# Mutations in a minibinder against a winged helix-turn-helix protein

The starting design was a 69-residue helical minibinder, modelled against a winged helix-turn-helix domain-containing protein from Oscillospiraceae.

Target sequence: MNERETQKKIILEHLTAGEKLTPADAFRLTGSTRLSARIYDLRRDGYVINTEMITVRNRFGRTATVAQYSMEANSIEQVQ

Starting design: DNLEKAVEAYEEADEGDEIAGDTVLAQMQWYAERGELSKIDPDVISKALSVAKRMDEDQYKALKDRVDQ

The binder's second helix ran from the target's T33–R34 loop, past S36, to strand residues T51 and M53. Its fourth helix lay against target S36 and Y40. All structures and outcomes were computed, and none was measured. Each trial was compared with its parent, the best design up to that point.

## Trial 1: D22N

With D22N, the binder was predicted to bind far less readily. Binder D22 had hydrogen-bonded to the backbone of target L35 and S36 and to the S36 side chain. Asparagine, similar in size but uncharged, gave no reliable docking, suggesting that the charge mattered.

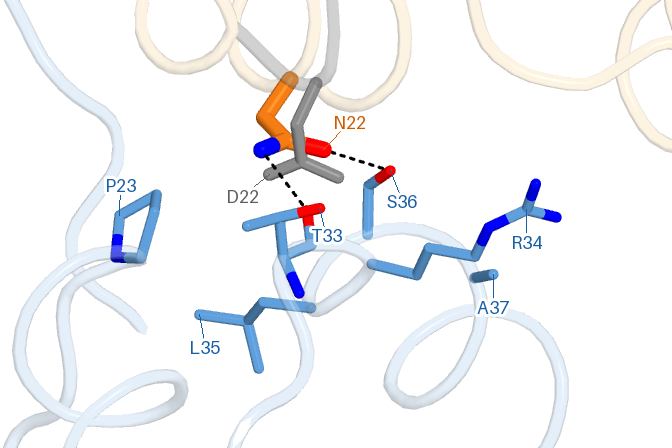
D22N near target R34, L35 and S36, with the old side chain gray, the new one orange and target residues blue. Dashes in these pictures mark polar contacts in a single prediction; the text counts only contacts that most of the models share.

## Trial 2: E18A/L25F/M55F/Q59P

As for E18A/L25F/M55F/Q59P, modelled binding ended up much worse, with no dependable placement. Alanine could not reproduce binder E18's salt bridge to target R34, and proline removed the amide with which binder Q59 could bond to target S36. Proline also disrupts helices, but no single cause was isolated.

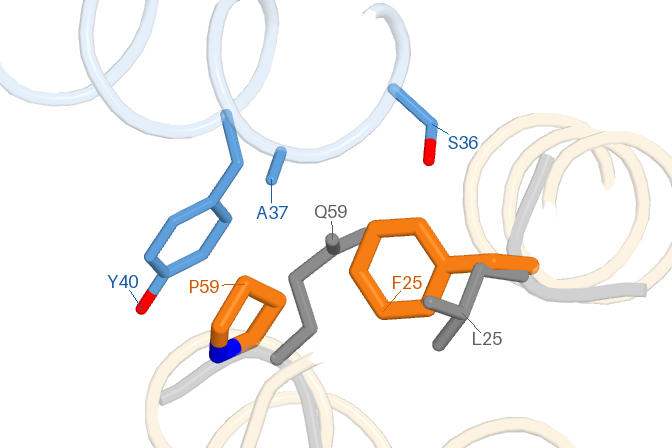
Q59P and L25F with target S36, A37 and Y40.

## Trial 3: L25Y

L25Y greatly weakened the predicted interaction. Binder L25, in the second helix, had only grazed target S36, yet tyrosine left the complex without a credible arrangement. There was probably too little room for an aromatic ring.

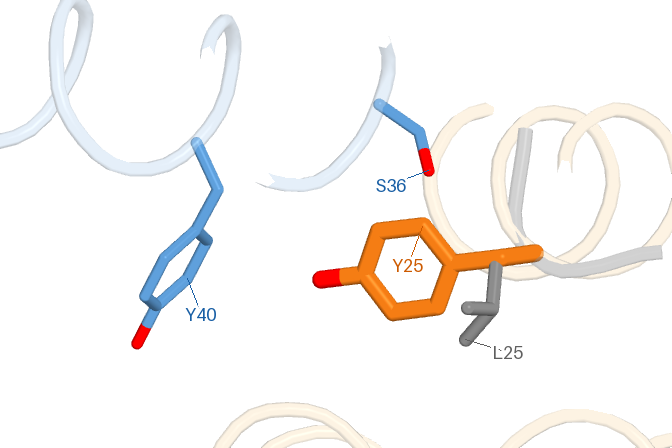
L25Y with target S36 and Y40.

## Trial 4: E33L

Carrying E33L, the binder was expected to bind much as before, and the parent was retained. A salt bridge to target R43 gave way to a glancing contact, so this ion pair apparently contributed little.

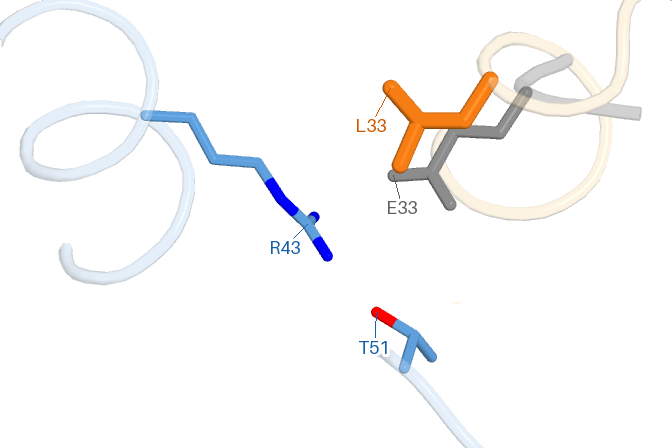
E33L with target R43 and T51.

## Trial 5: T23N

For T23N, predicted binding came out far better, and this design became the parent. Threonine had scarcely reached target T65, whereas asparagine hydrogen-bonded to its backbone, as did binder Q27. Amide side chains suit the exposed backbone of a strand, which plausibly explained the gain.

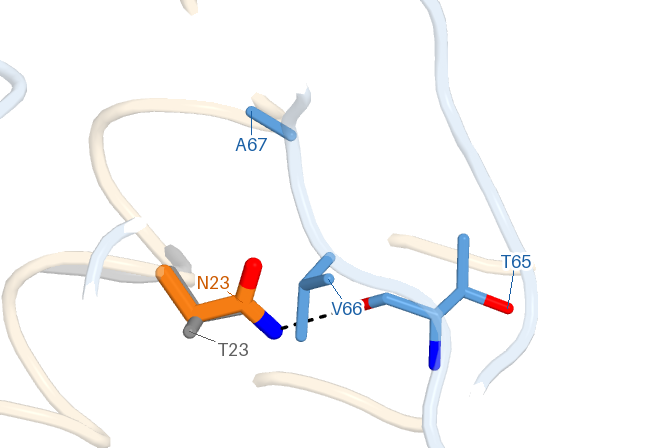
T23N with target T65, V66 and A67.

## Trial 6: K5R

K5R left the modelled interaction essentially unchanged and was not kept. In the first helix, lysine had made no persistent target contact, and arginine only brushed target T63. Binder M55 stopped packing against target R34 at no evident cost.

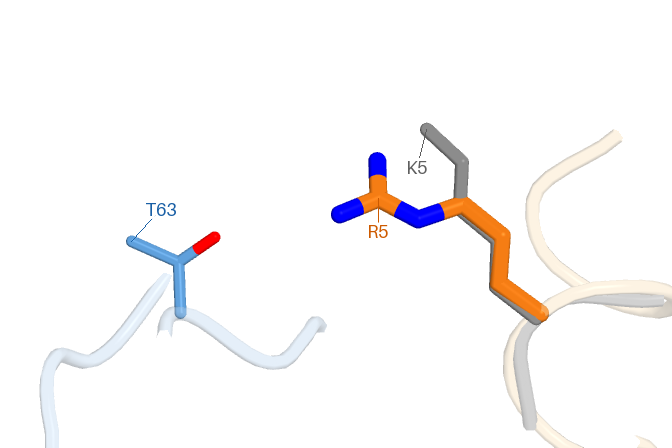
K5R with target T63.

## Trial 7: N2S/I19Y/N23W/A26Q

With N2S/I19Y/N23W/A26Q, the binder was predicted to bind less readily. Binder W23 kept the bond to the target T65 backbone and packed against A64, while binder Q26 bonded to the target A67 backbone. However, binder Y19 hardly met target T33, and binder D22 lost its bond to target L35. The larger side chains may together have displaced the helix.

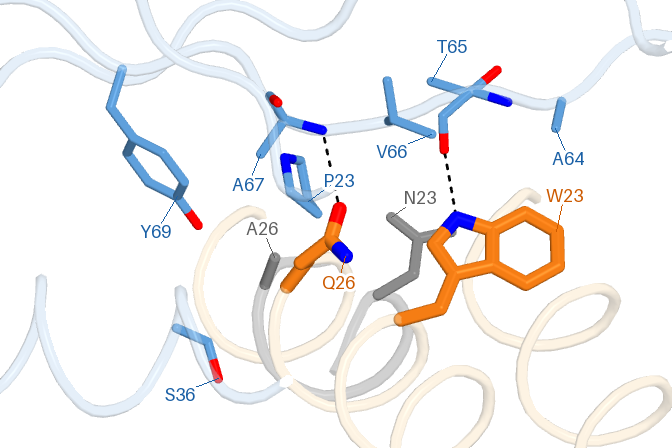
A26Q and N23W with target S36, A64, T65 and A67.

## Trial 8: D22E

As for D22E, computed binding ended up far worse. Glutamate retained the hydrogen bonds to target L35 and S36 and added a salt bridge to target R34, so the contacts did not explain the loss. Given D22N, the site probably required aspartate's short reach as well as its charge.

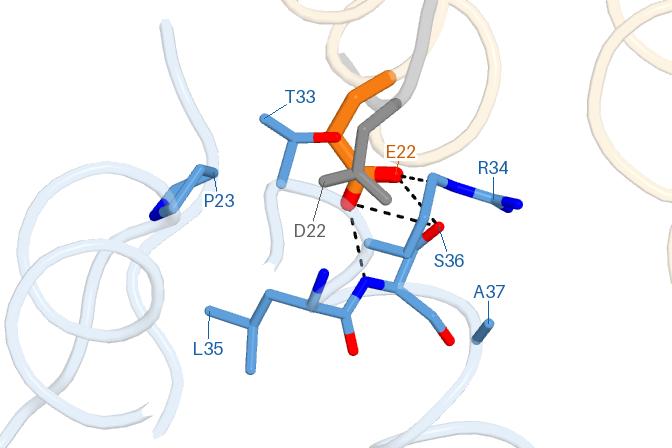
D22E with target P23, R34, L35 and S36.

## Trial 9: D22P

D22P sharply weakened the predicted interaction, and no convincing complex formed. Proline lacked the carboxylate that had engaged target L35 and S36, and it may also have distorted the binder's second helix.

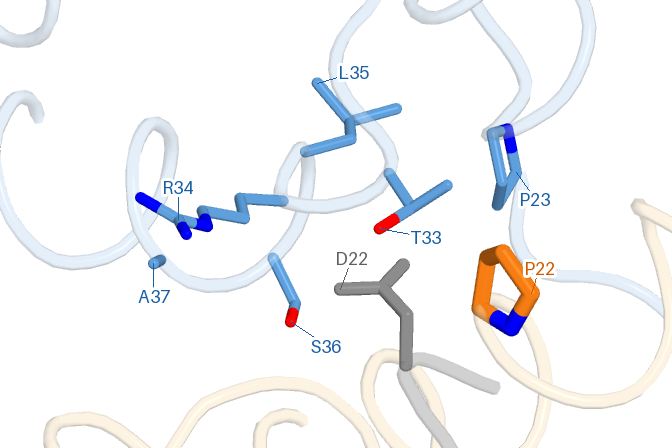
D22P with target R34, L35 and S36.

## Trial 10: D58W

Bearing D58W, the binder was expected to bind much less readily. In this parent, fourth-helix D58 had only skimmed target R4 and Y40, whereas tryptophan packed against Y40. The contacts offered no clear explanation, although removing an acid near an arginine may have been costly.

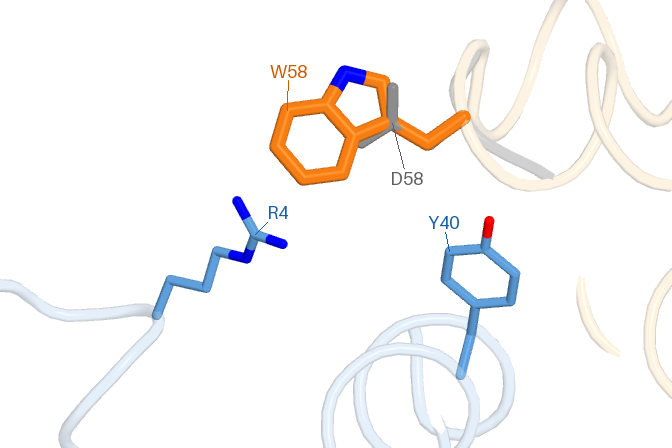
D58W with target R4 and Y40.

## Trial 11: W30E

For W30E, modelled binding came out worse. Glutamate still met target T51 and M53, adding a hydrogen bond to T51 and a salt bridge to target R43, but binder Q27 lost its bond to target T65. Tryptophan's broad ring probably covered this partly nonpolar strand surface better.

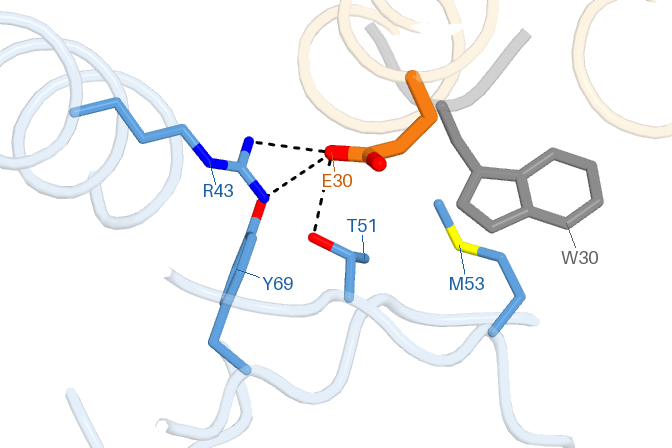
W30E with target R43, T51, M53 and Y69.

## Trial 12: E18S/I19T/A26Q/Q27L

E18S/I19T/A26Q/Q27L greatly weakened the computed interaction. Binder S18 kept a hydrogen bond to target T33 but lost the salt bridge to target R34, and binder T19 made little contact. Binder L27 packed against target M53 but could not bond to T65. New packing by binder Q26 evidently did not compensate, though the individual effects were unresolved.

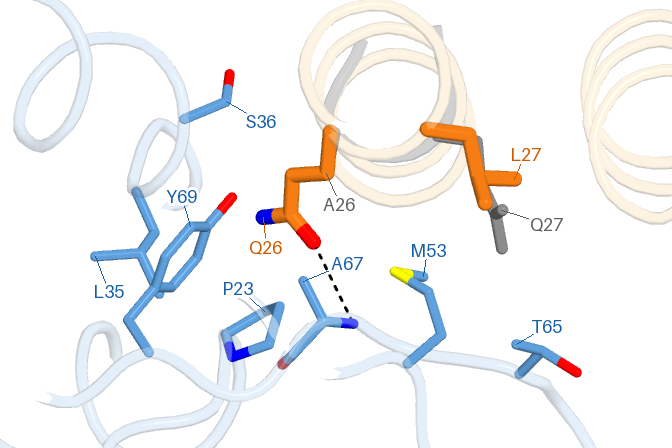
A26Q and Q27L with target S36, M53, T65, A67 and Y69.

## Trial 13: I19F

With I19F, the binder was predicted to bind more readily, and the mutation was carried forward. Isoleucine had packed only against target T33, while phenylalanine also reached target P23 and F27. Proline and aromatic rings are good partners for a phenyl group, which likely accounted for the improvement.

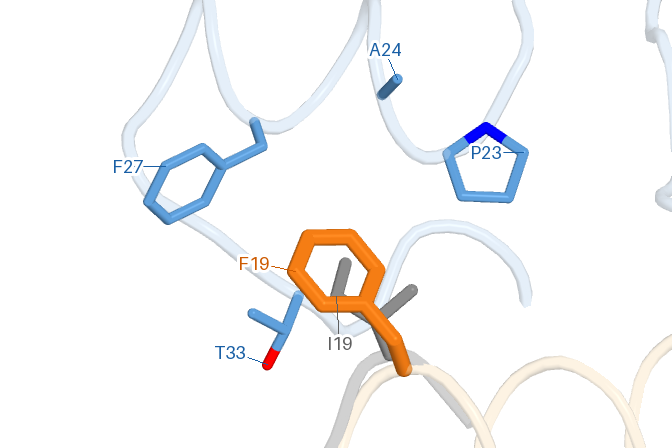
I19F with target P23, A24, F27 and T33.

## Trial 14: L25A/Y31A/R34N/A62G

As for L25A/Y31A/R34N/A62G, predicted binding ended up better, and all four mutations entered the parent. Binder positions 31 and 34 made no lasting contact before or after, position 25 still grazed target S36, and G62 gave up packing against target Y40. Binder D22 lost its bond to the target S36 side chain, while binder D56 gained salt bridges to target R4 and R38, despite approaching D41. Smaller side chains may have let the binder settle differently, but none could be credited alone.

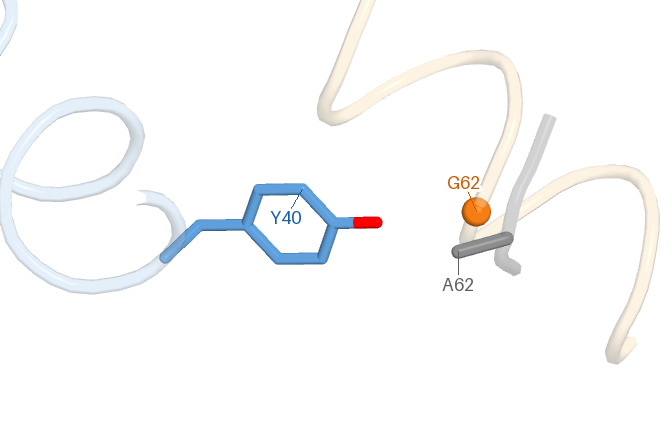
A62G with target Y40.

## Trial 15: F19I

F19I weakened the modelled interaction and was discarded. Restoring isoleucine removed the packing against target P23 and F27, leaving only T33, which supported the earlier reading of the ring's role.

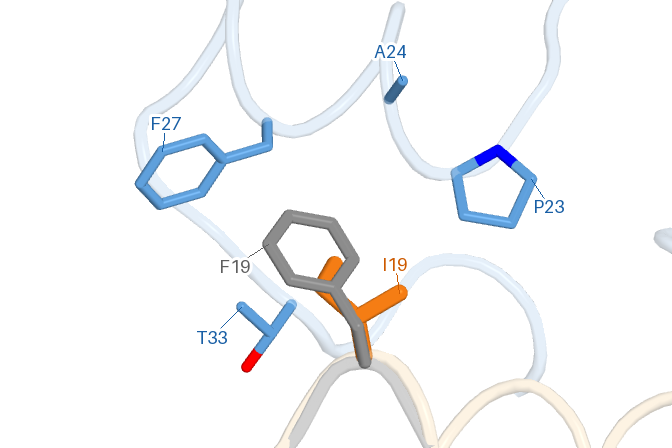
F19I with target P23, A24, F27 and T33.

## Trial 16: K5R

With K5R in the newer parent, the binder was expected to bind about as before, and the parent stood. Neither side chain engaged the target consistently. Binder E18 lost its bonds to target T33 and R34, hinting that these were dispensable here.

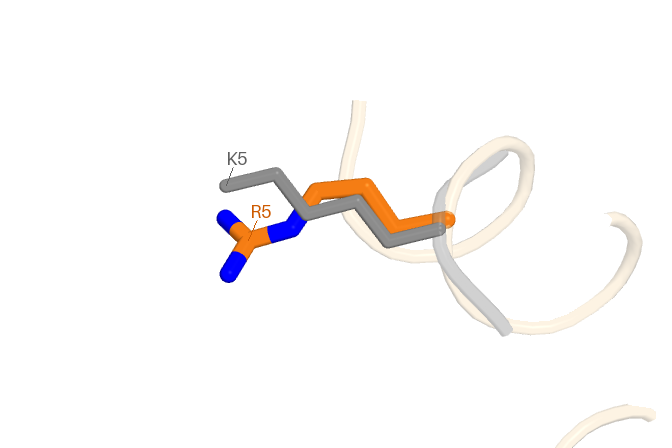
K5R, with no target residue close enough to be drawn.

## Trial 17: N2Q/E18I/F19I/D22N

For N2Q/E18I/F19I/D22N, predicted binding came out far worse, without a trustworthy docking. The set removed two acids and the ring from the binder's contact patch around target T33. D22N and F19I had each been unfavorable alone and could have sufficed.

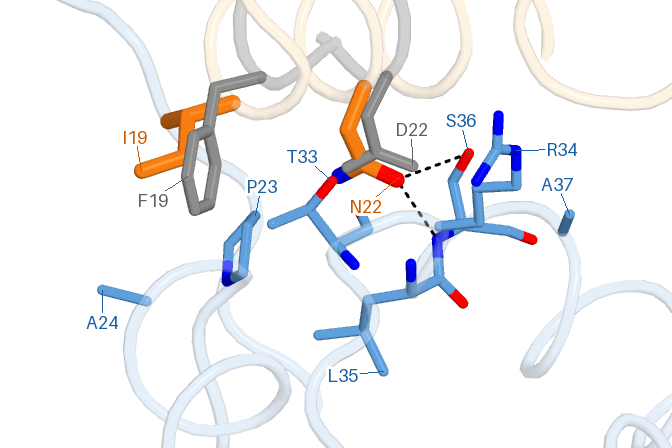
D22N and F19I with target P23, T33, L35 and S36.

## Final design

The best design came from trial 14 and carried I19F/T23N/L25A/Y31A/R34N/A62G. It was predicted to bind far better than the start, with a confidently modelled interface.

Final sequence: DNLEKAVEAYEEADEGDEFAGDNVAAQMQWAAENGELSKIDPDVISKALSVAKRMDEDQYKGLKDRVDQ

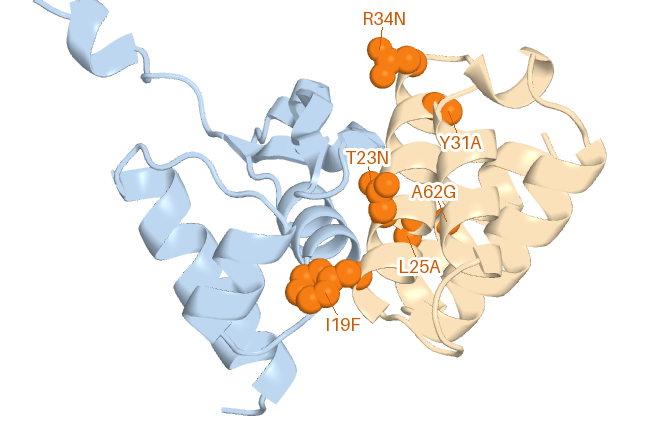
The final complex, with the target pale blue, the binder pale orange and side chains differing from the start as orange spheres.

## What the target wanted from a binder

The predictions favored an interface carried by the binder's second helix. They called for aspartate at position 22 against the target L35–S36 backbone, and phenylalanine at 19 against target P23, F27 and T33. They also favored amides, binder N23 and Q27, along the target T65 backbone, and binder W30 over target T51 and M53. Binder D56, D58 and Q59 supplied supporting contacts around target R4, R38, S36 and Y40, while binder positions 5 and 33 tolerated the substitutions tried.

The predictions argued against asparagine, glutamate or proline at binder position 22, an aromatic ring at 25, glutamate at 30 and tryptophan at 58. Glutamine at 26 appeared only in unfavorable combinations, so its own effect remained uncertain. Added salt bridges did not ensure better predicted binding, and fit to the local surface appeared to matter more.